Mutating a minibinder against a bacterial globin domain

The target was a globin family profile domain-containing protein from a Rhodospirillaceae bacterium.

Target sequence: METPDIEFQDEANTLNFQSASDKFYNVLQNDLPEFTQLFTNPEKQHMMFYAALRSIDGLKDNKTKLAVYLRSIGVKHKMLGLTHYHMEIGRNAFEQAIFAGGKDLTHDQRQFYIDSFSQIEKNMGF

Starting binder sequence: MEEIIKEIEVAIPMLKEFIGEASSLFKKIITNGDSNEEDRIKLFSLIQMISDIIFLLKYFIKKLIKEIKKSR

Co-folded model of the target and the binder:
Amino acid sequence: METPDIEFQDEANTLNFQSASDKFYNVLQNDLPEFTQLFTNPEKQHMMFYAALRSIDGLKDNKTKLAVYLRSIGVKHKMLGLTHYHMEIGRNAFEQAIFAGGKDLTHDQRQFYIDSFSQIEKNMGF
Amino acid sequence: MEEIIKEIEVAIPMLKEFIGEASSLFKKIITNGDSNEEDRIKLFSLIQMISDIIFLLKYFIKKLIKEIKKSR
């Protein structure tokens, strides 16, 4: 019996990073518009979020490196003064983003990205 | 203190690896004379990751110095 025939294999399905990034930014602009107005270049913000998602995905097979990367993101956001309230709004936007970009993924595959966000919050002390 | 040192010990080799990857990719882009979109996006992602890890190292170094001053 072979399990490789099963369609839940990760190599066949990947997150649509562009769709996720578009959704994240759109939800965040609606839910926290004053914060997104602080950024001088919206296109750069889209690219930075896109790059972060690709980096998390690229590190998914190396838990040690992933943990260090997620620590770096958490420390950056904490040093910027982001509060628990800001991160709760961001979590909601992020979850919608992963759903939008991950329609072809399994629940467990989407949960990996959501767990990565949870680790960032944990690294900030939330 | 040991936790900070362990984080630094992972972050430094990780940073070296990403710098190496970025250097190789940059060389590929300029050698080929034209780059494709995927290579440019990958390089951007590596540079952002490098920046993030450098930021983390600065944070931990400051924290380590503070710990040393407290033990005096």

Every structure and outcome below was computed, and none was confirmed by experiment.

The first design carried I41V and F44I, both in the binder's second helix. Relative to the starting binder, which served as the initial working design, its predicted affinity was lowered. I41 had packed against target Y50 and R54, but valine reached only Y50. F44 had lain against target M47 and A51, but isoleucine kept only M47. Both smaller side chains covered less of the target, and either could have caused the loss.

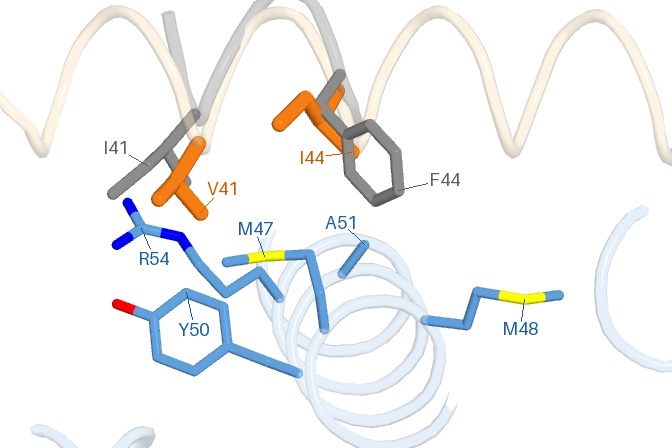
I41V and F44I near target M47, Y50, A51 and R54, with old side chains in gray, new ones in orange and target residues in blue. Only one of the repeated predictions is pictured each time, with dashes for its possible hydrogen bonds; the description keeps to bonds found in a majority of the models.

Next came L56K, further along the same helix. The predicted verdict was a large loss. Leucine had rested against target R71, S72 and V75, whereas the lysine variant could not be placed on the target with confidence. A positive charge probably suited neither the nonpolar V75 nor the like-charged R71.

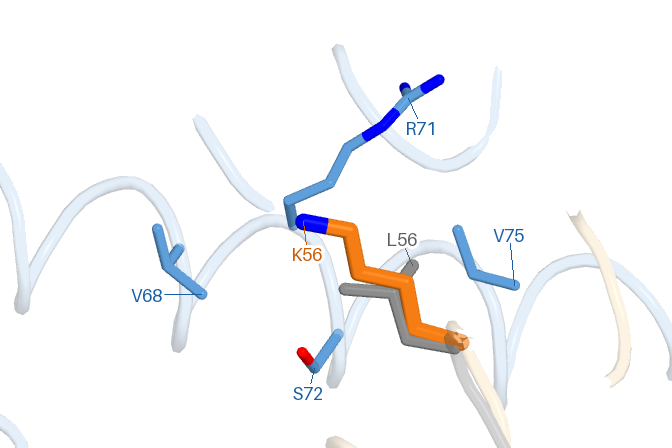
L56K with target V68, R71, S72 and V75.

The pair Q48M and I53N was expected to weaken binding greatly. In the second helix, Q48 had only grazed target M48 and A51, and I53 had grazed target V68, Y69 and S72. No reliable complex emerged for the mutant. Such light contacts did not explain so large an effect, although asparagine may have been too polar for a site beside valine and tyrosine.

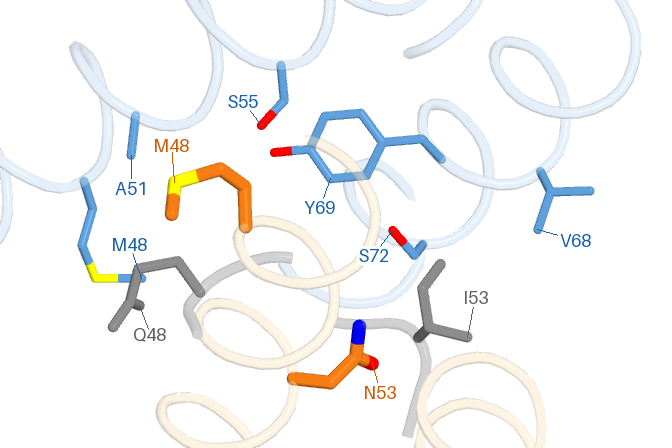
Q48M and I53N with target M48, A51, V68, Y69 and S72.

Another design combined M14E in the first helix with E38Y in the second. Its predicted affinity fell below that of the working design. M14 had packed against target K65, V68 and Y69; glutamate formed a salt bridge to K65 and lay against T64 and V68, but gave up Y69. Tyrosine at position 38 traded a salt bridge with target R54 for packing on target D10. Nearby, binder F18 gained target L59 and K65, while binder V10 lost V68 and binder F60 lost R71. The new contacts evidently did not make up for the old.

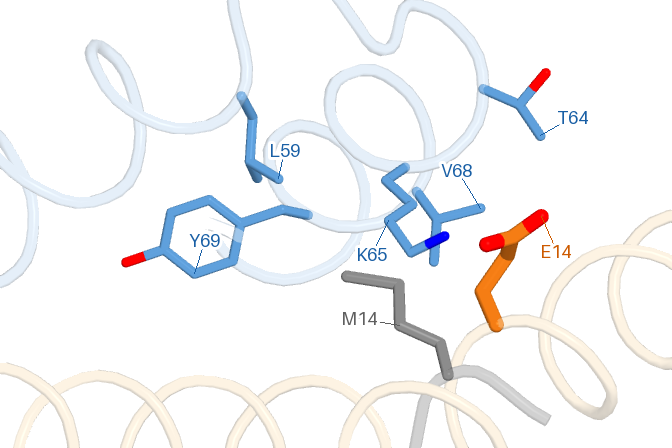
M14E with target L59, T64, K65, V68 and Y69.

For Q48D with K66R, the computed verdict was a large loss, and the binder's placement became uncertain. K66, late in the second helix, had made no consistent contact, and arginine preserved its charge. Suspicion therefore fell on the aspartate, which put a negative charge near the nonpolar target M48 and A51, though this design alone could not separate the two mutations.

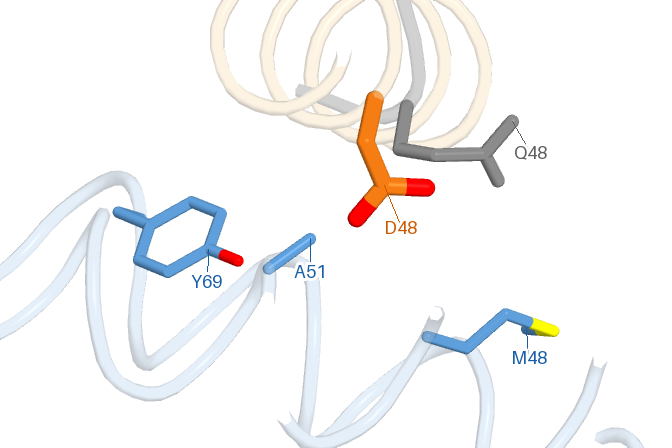
Q48D with target M48, A51 and Y69.

E7A and Y59F together were expected to weaken binding. Alanine in the first helix removed the salt bridge from E7 to target R71 and only brushed R71 and V68. Y59 had covered target V75 and M79, but phenylalanine, lacking the hydroxyl group, retained only V75. Binder M14 also lost its packing on target Y69. Any of these losses might have mattered.

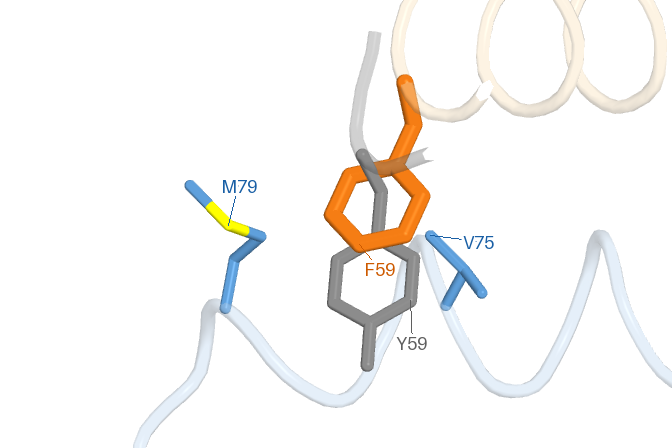
Y59F with target V75 and M79.

With A11L and L56I, predicted affinity dropped far below that of the working design. A11, in the first helix, had just reached target V68, and L56 had packed on target R71, S72 and V75. The mutant had no trustworthy bound arrangement. Leucine may have been too bulky at position 11, or isoleucine, which branches close to the backbone, may have fitted position 56 poorly.

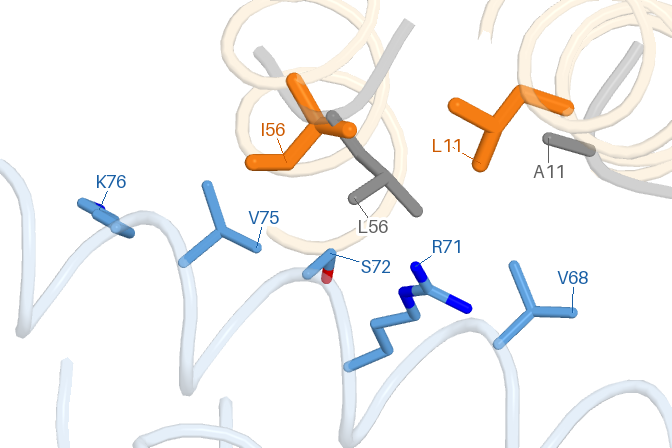
L56I and A11L with target V68, R71, S72, V75 and K76.

The following design paired E38N with D52E. The predicted verdict was a loss. Asparagine at position 38 gave up the salt bridge to target R54 and only skimmed the loop at target I6, E7 and F8. Glutamate at position 52, midway along the second helix, kept both the packing on target Y69 and the salt bridge to target K76. Since other packing actually increased, including binder F18 and M49 on target L59, the missing R54 bridge was a plausible cause.

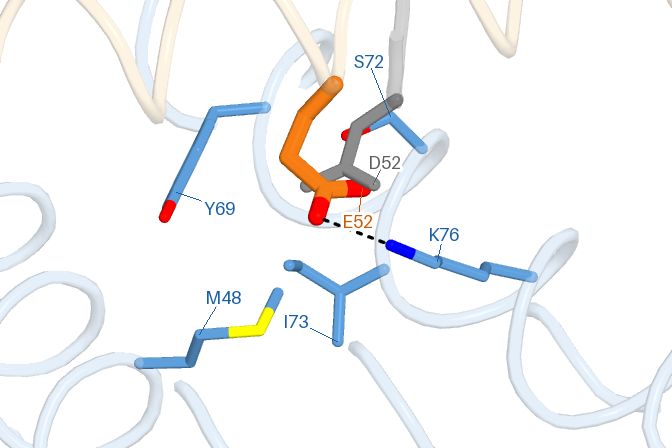
D52E with target M48, Y69, S72, I73 and K76.

F44I combined with L56S was expected to weaken binding. This time isoleucine held on to neither target M47 nor A51. Serine at position 56 hydrogen-bonded to target S72 and still touched V75, but no longer reached R71. Binder F60 gained target V75, and binder M14 lost target Y69. The hydrogen bond apparently could not offset the removal of two large hydrophobic side chains.

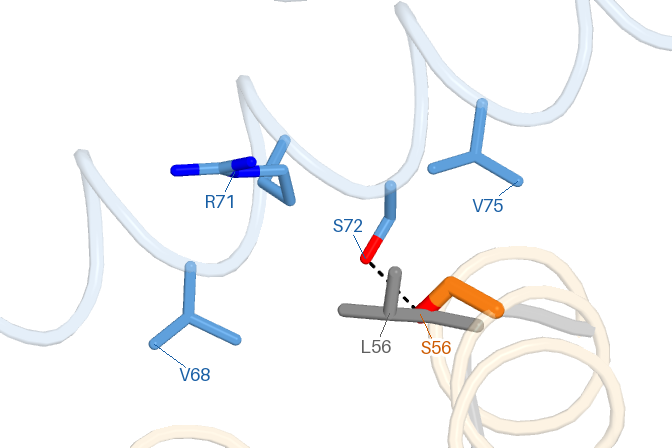
L56S with target V68, R71, S72 and V75.

The single mutation S45T, in the second helix, raised predicted affinity relative to the working design. Serine had made only glancing contact with target A51, R54 and S55. Threonine packed against A51 and S55, and binder M49 gained target L59. The added methyl group probably filled a small gap while the hydroxyl was preserved. S45T was carried forward into a new working design.

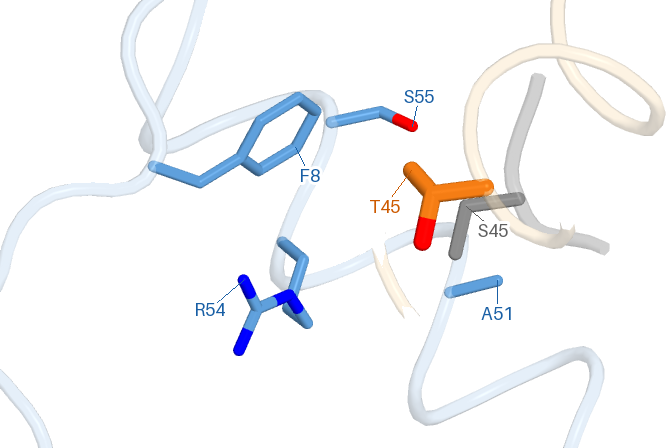
S45T with target F8, A51, R54 and S55.

Q48D was then tried alone on this background. The computed verdict was a large loss. Glutamine had by now been packing on target A51, whereas the shorter aspartate scarcely reached it. This isolated the mutation as harmful by itself, probably through lost packing and a charge left beside a nonpolar surface.

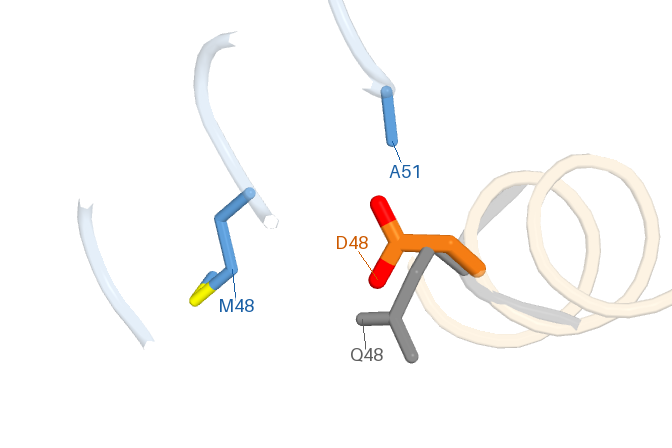
Q48D with target M48 and A51.

D52P together with L56E was expected to weaken binding greatly. D52 had engaged target Y69 and K76, and L56 had engaged target R71, S72 and V75, but the mutant's position on the target could not be established. Proline lacks the backbone amide hydrogen that a helix needs and may have distorted this one, while glutamate brought a charge beside V75.

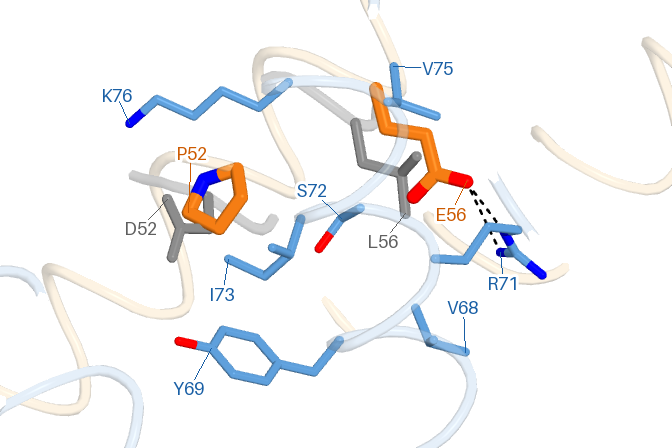
L56E and D52P with target V68, Y69, R71, S72, V75 and K76.

A further design joined E21T, in the first helix, with I41K. Its predicted affinity rose above that of the working design. E21 had had no lasting contact, and threonine lightly touched target I6. Isoleucine at position 41 had been resting on target R54, whereas lysine packed on Y50. Binder E17 gained a hydrogen bond to the backbone of target I6, and binder F18 reached target L59. These gains seemingly outweighed binder L56 leaving target V75 and binder E38 approaching the like-charged target D10. Neither mutation could be credited alone, and both entered the working design.

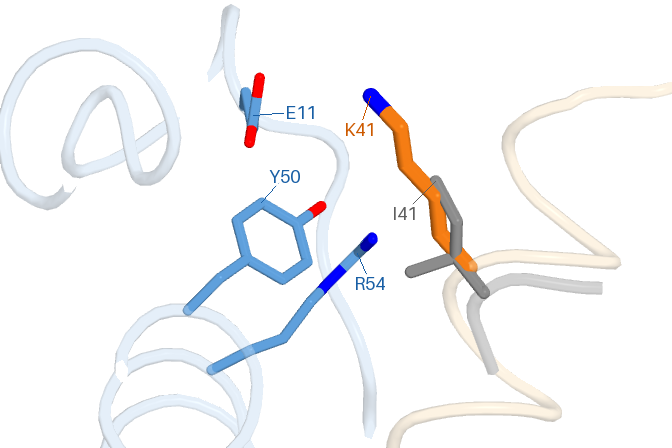
I41K with target E11, Y50 and R54.

For A11L with F44L, the predicted verdict was a large loss. Leucine at position 11 touched target V68 no more firmly than alanine had, and leucine at position 44 lost target M47 and A51. Although binder L56 regained target V75, binder V10 came away from target T64 and V68, and the hydrogen bond from binder E17 to target I6 disappeared. The extra bulk at position 11 may have displaced the first helix, while leucine, like isoleucine, failed to replace the ring at 44.

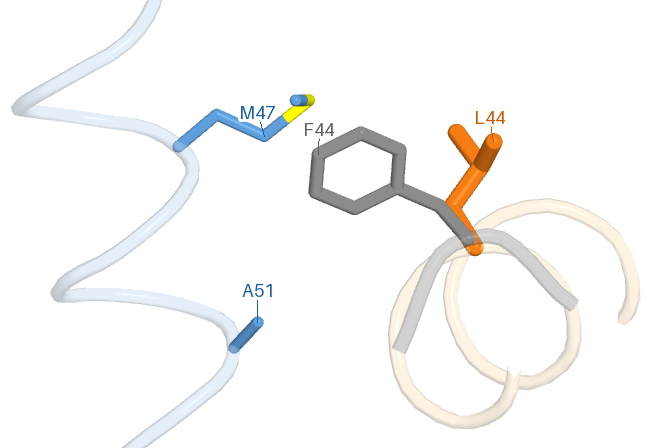
F44L with target M47 and A51.

D52K and L56F were expected to weaken binding. D52 had hydrogen-bonded to target Y69 and formed a salt bridge with K76. Lysine packed against both but made neither polar interaction, and it set a positive charge beside another. Phenylalanine at position 56 kept target R71 and S72 and added V68, while binder F60 lost R71. Broader packing apparently did not compensate for the polar losses.

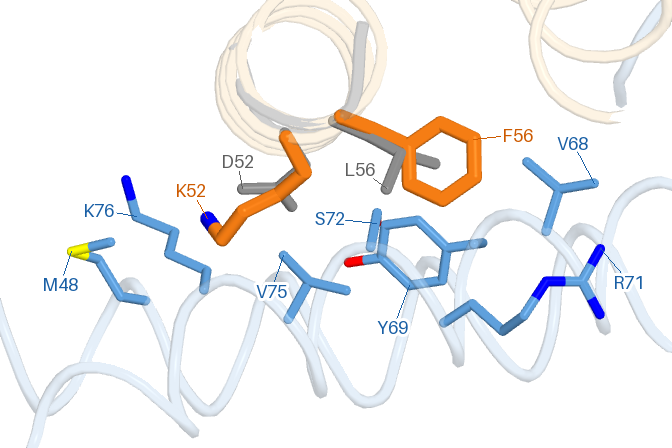
D52K and L56F with target V68, Y69, R71, S72 and K76.

With K41E and M49L, predicted affinity was lower than in the working design. Glutamate exchanged lysine's packing on target Y50 for a hydrogen bond to it and a salt bridge to R54. However, M49 had spanned target I6, S55 and L59 from the second helix, and leucine lost these and packed on Y69 instead. Binder V10 also left target T64, and binder E17 lost its hydrogen bond to target I6. The loss of methionine's flexible reach was the likelier cause, though it was not isolated.

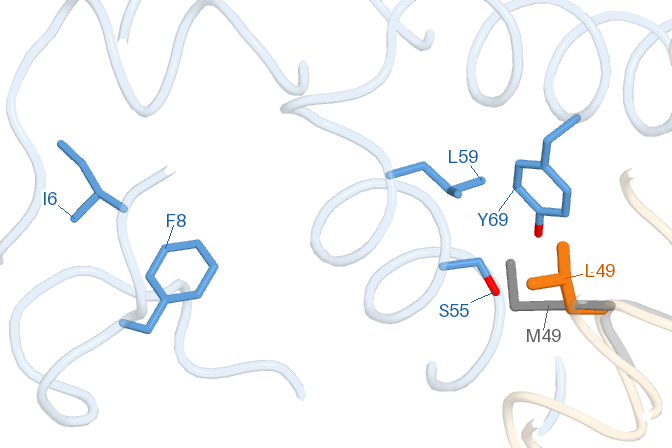
M49L with target I6, F8, S55, L59 and Y69.

Another design paired D52N with F60L. The predicted verdict was a gain. Asparagine kept the hydrogen bond to target Y69 and replaced the salt bridge to K76 with a hydrogen bond, suggesting that this site did not require a charge. Leucine at position 60, in the second helix, gave up phenylalanine's packing on target R71 and made no regular contact. Binder T21 settled on target I6 and binder K41 on target M47, although binder E38 neared the like-charged target E11. The contacts did not show which mutation was responsible, and both were kept.

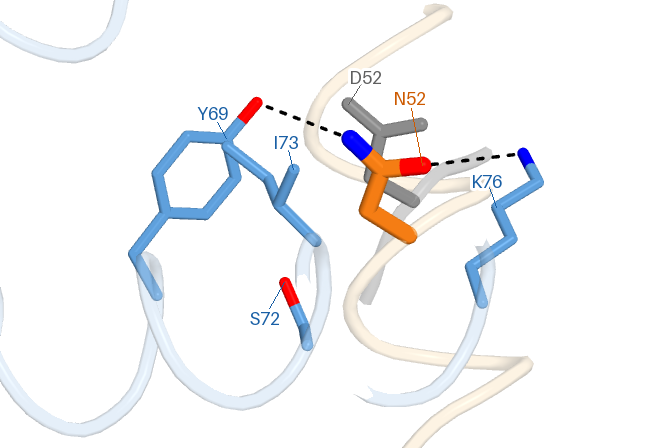
D52N with target Y69, S72, I73 and K76.

This design, carrying E21T, I41K, S45T, D52N and F60L, was the best overall. Its interface was modelled with confidence, and its predicted binding was far stronger than that of the starting binder.

Final binder sequence: MEEIIKEIEVAIPMLKEFIGTASSLFKKIITNGDSNEEDRKKLFTLIQMISNIIFLLKYLIKKLIKEIKKSR

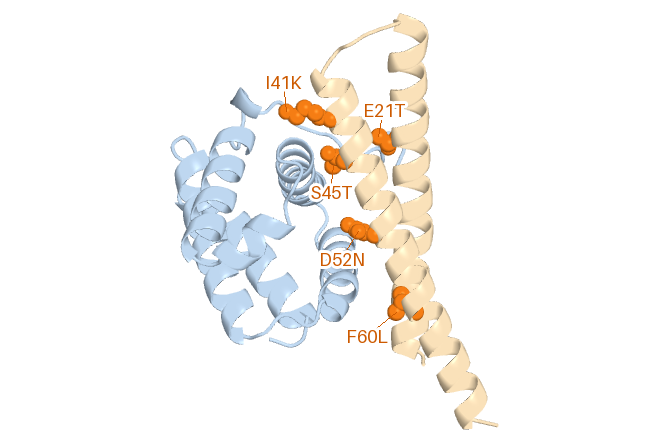
The final complex, with the target in pale blue, the binder in pale orange and side chains that differ from the start as orange spheres.

The predictions favored a binder whose second helix carried most of the interface. They preferred an aromatic ring at position 44 against target M47 and A51, threonine at 45 against A51 and S55, and glutamine at 48 beside target M48. Flexible methionine at 49 spanned target I6, S55, L59 and Y69. Position 52 suited a short side chain able to hydrogen-bond with Y69 and K76, and leucine at 56 sat against S72, with binder F55 and Y59 covering target V75. Lysine at 41 lay along target M47 and Y50. In the first helix, V10 and M14 supplied hydrophobic packing on target V68, with a small alanine at 11, while E17 and T21 met the loop around target I6. Binder E7, E17 and E38 formed salt bridges with target R71, K65 and R54, respectively.

The clearest things to avoid, each predicted to be very costly alone, were aspartate at 48 and lysine at 56. Paired mutations also argued, less directly, against bulk at 11, aliphatic residues at 44, proline or lysine at 52, other replacements for L56, and removing the acids at 7 and 38. New salt bridges did not rescue designs that gave up methionine packing at 14 or 49.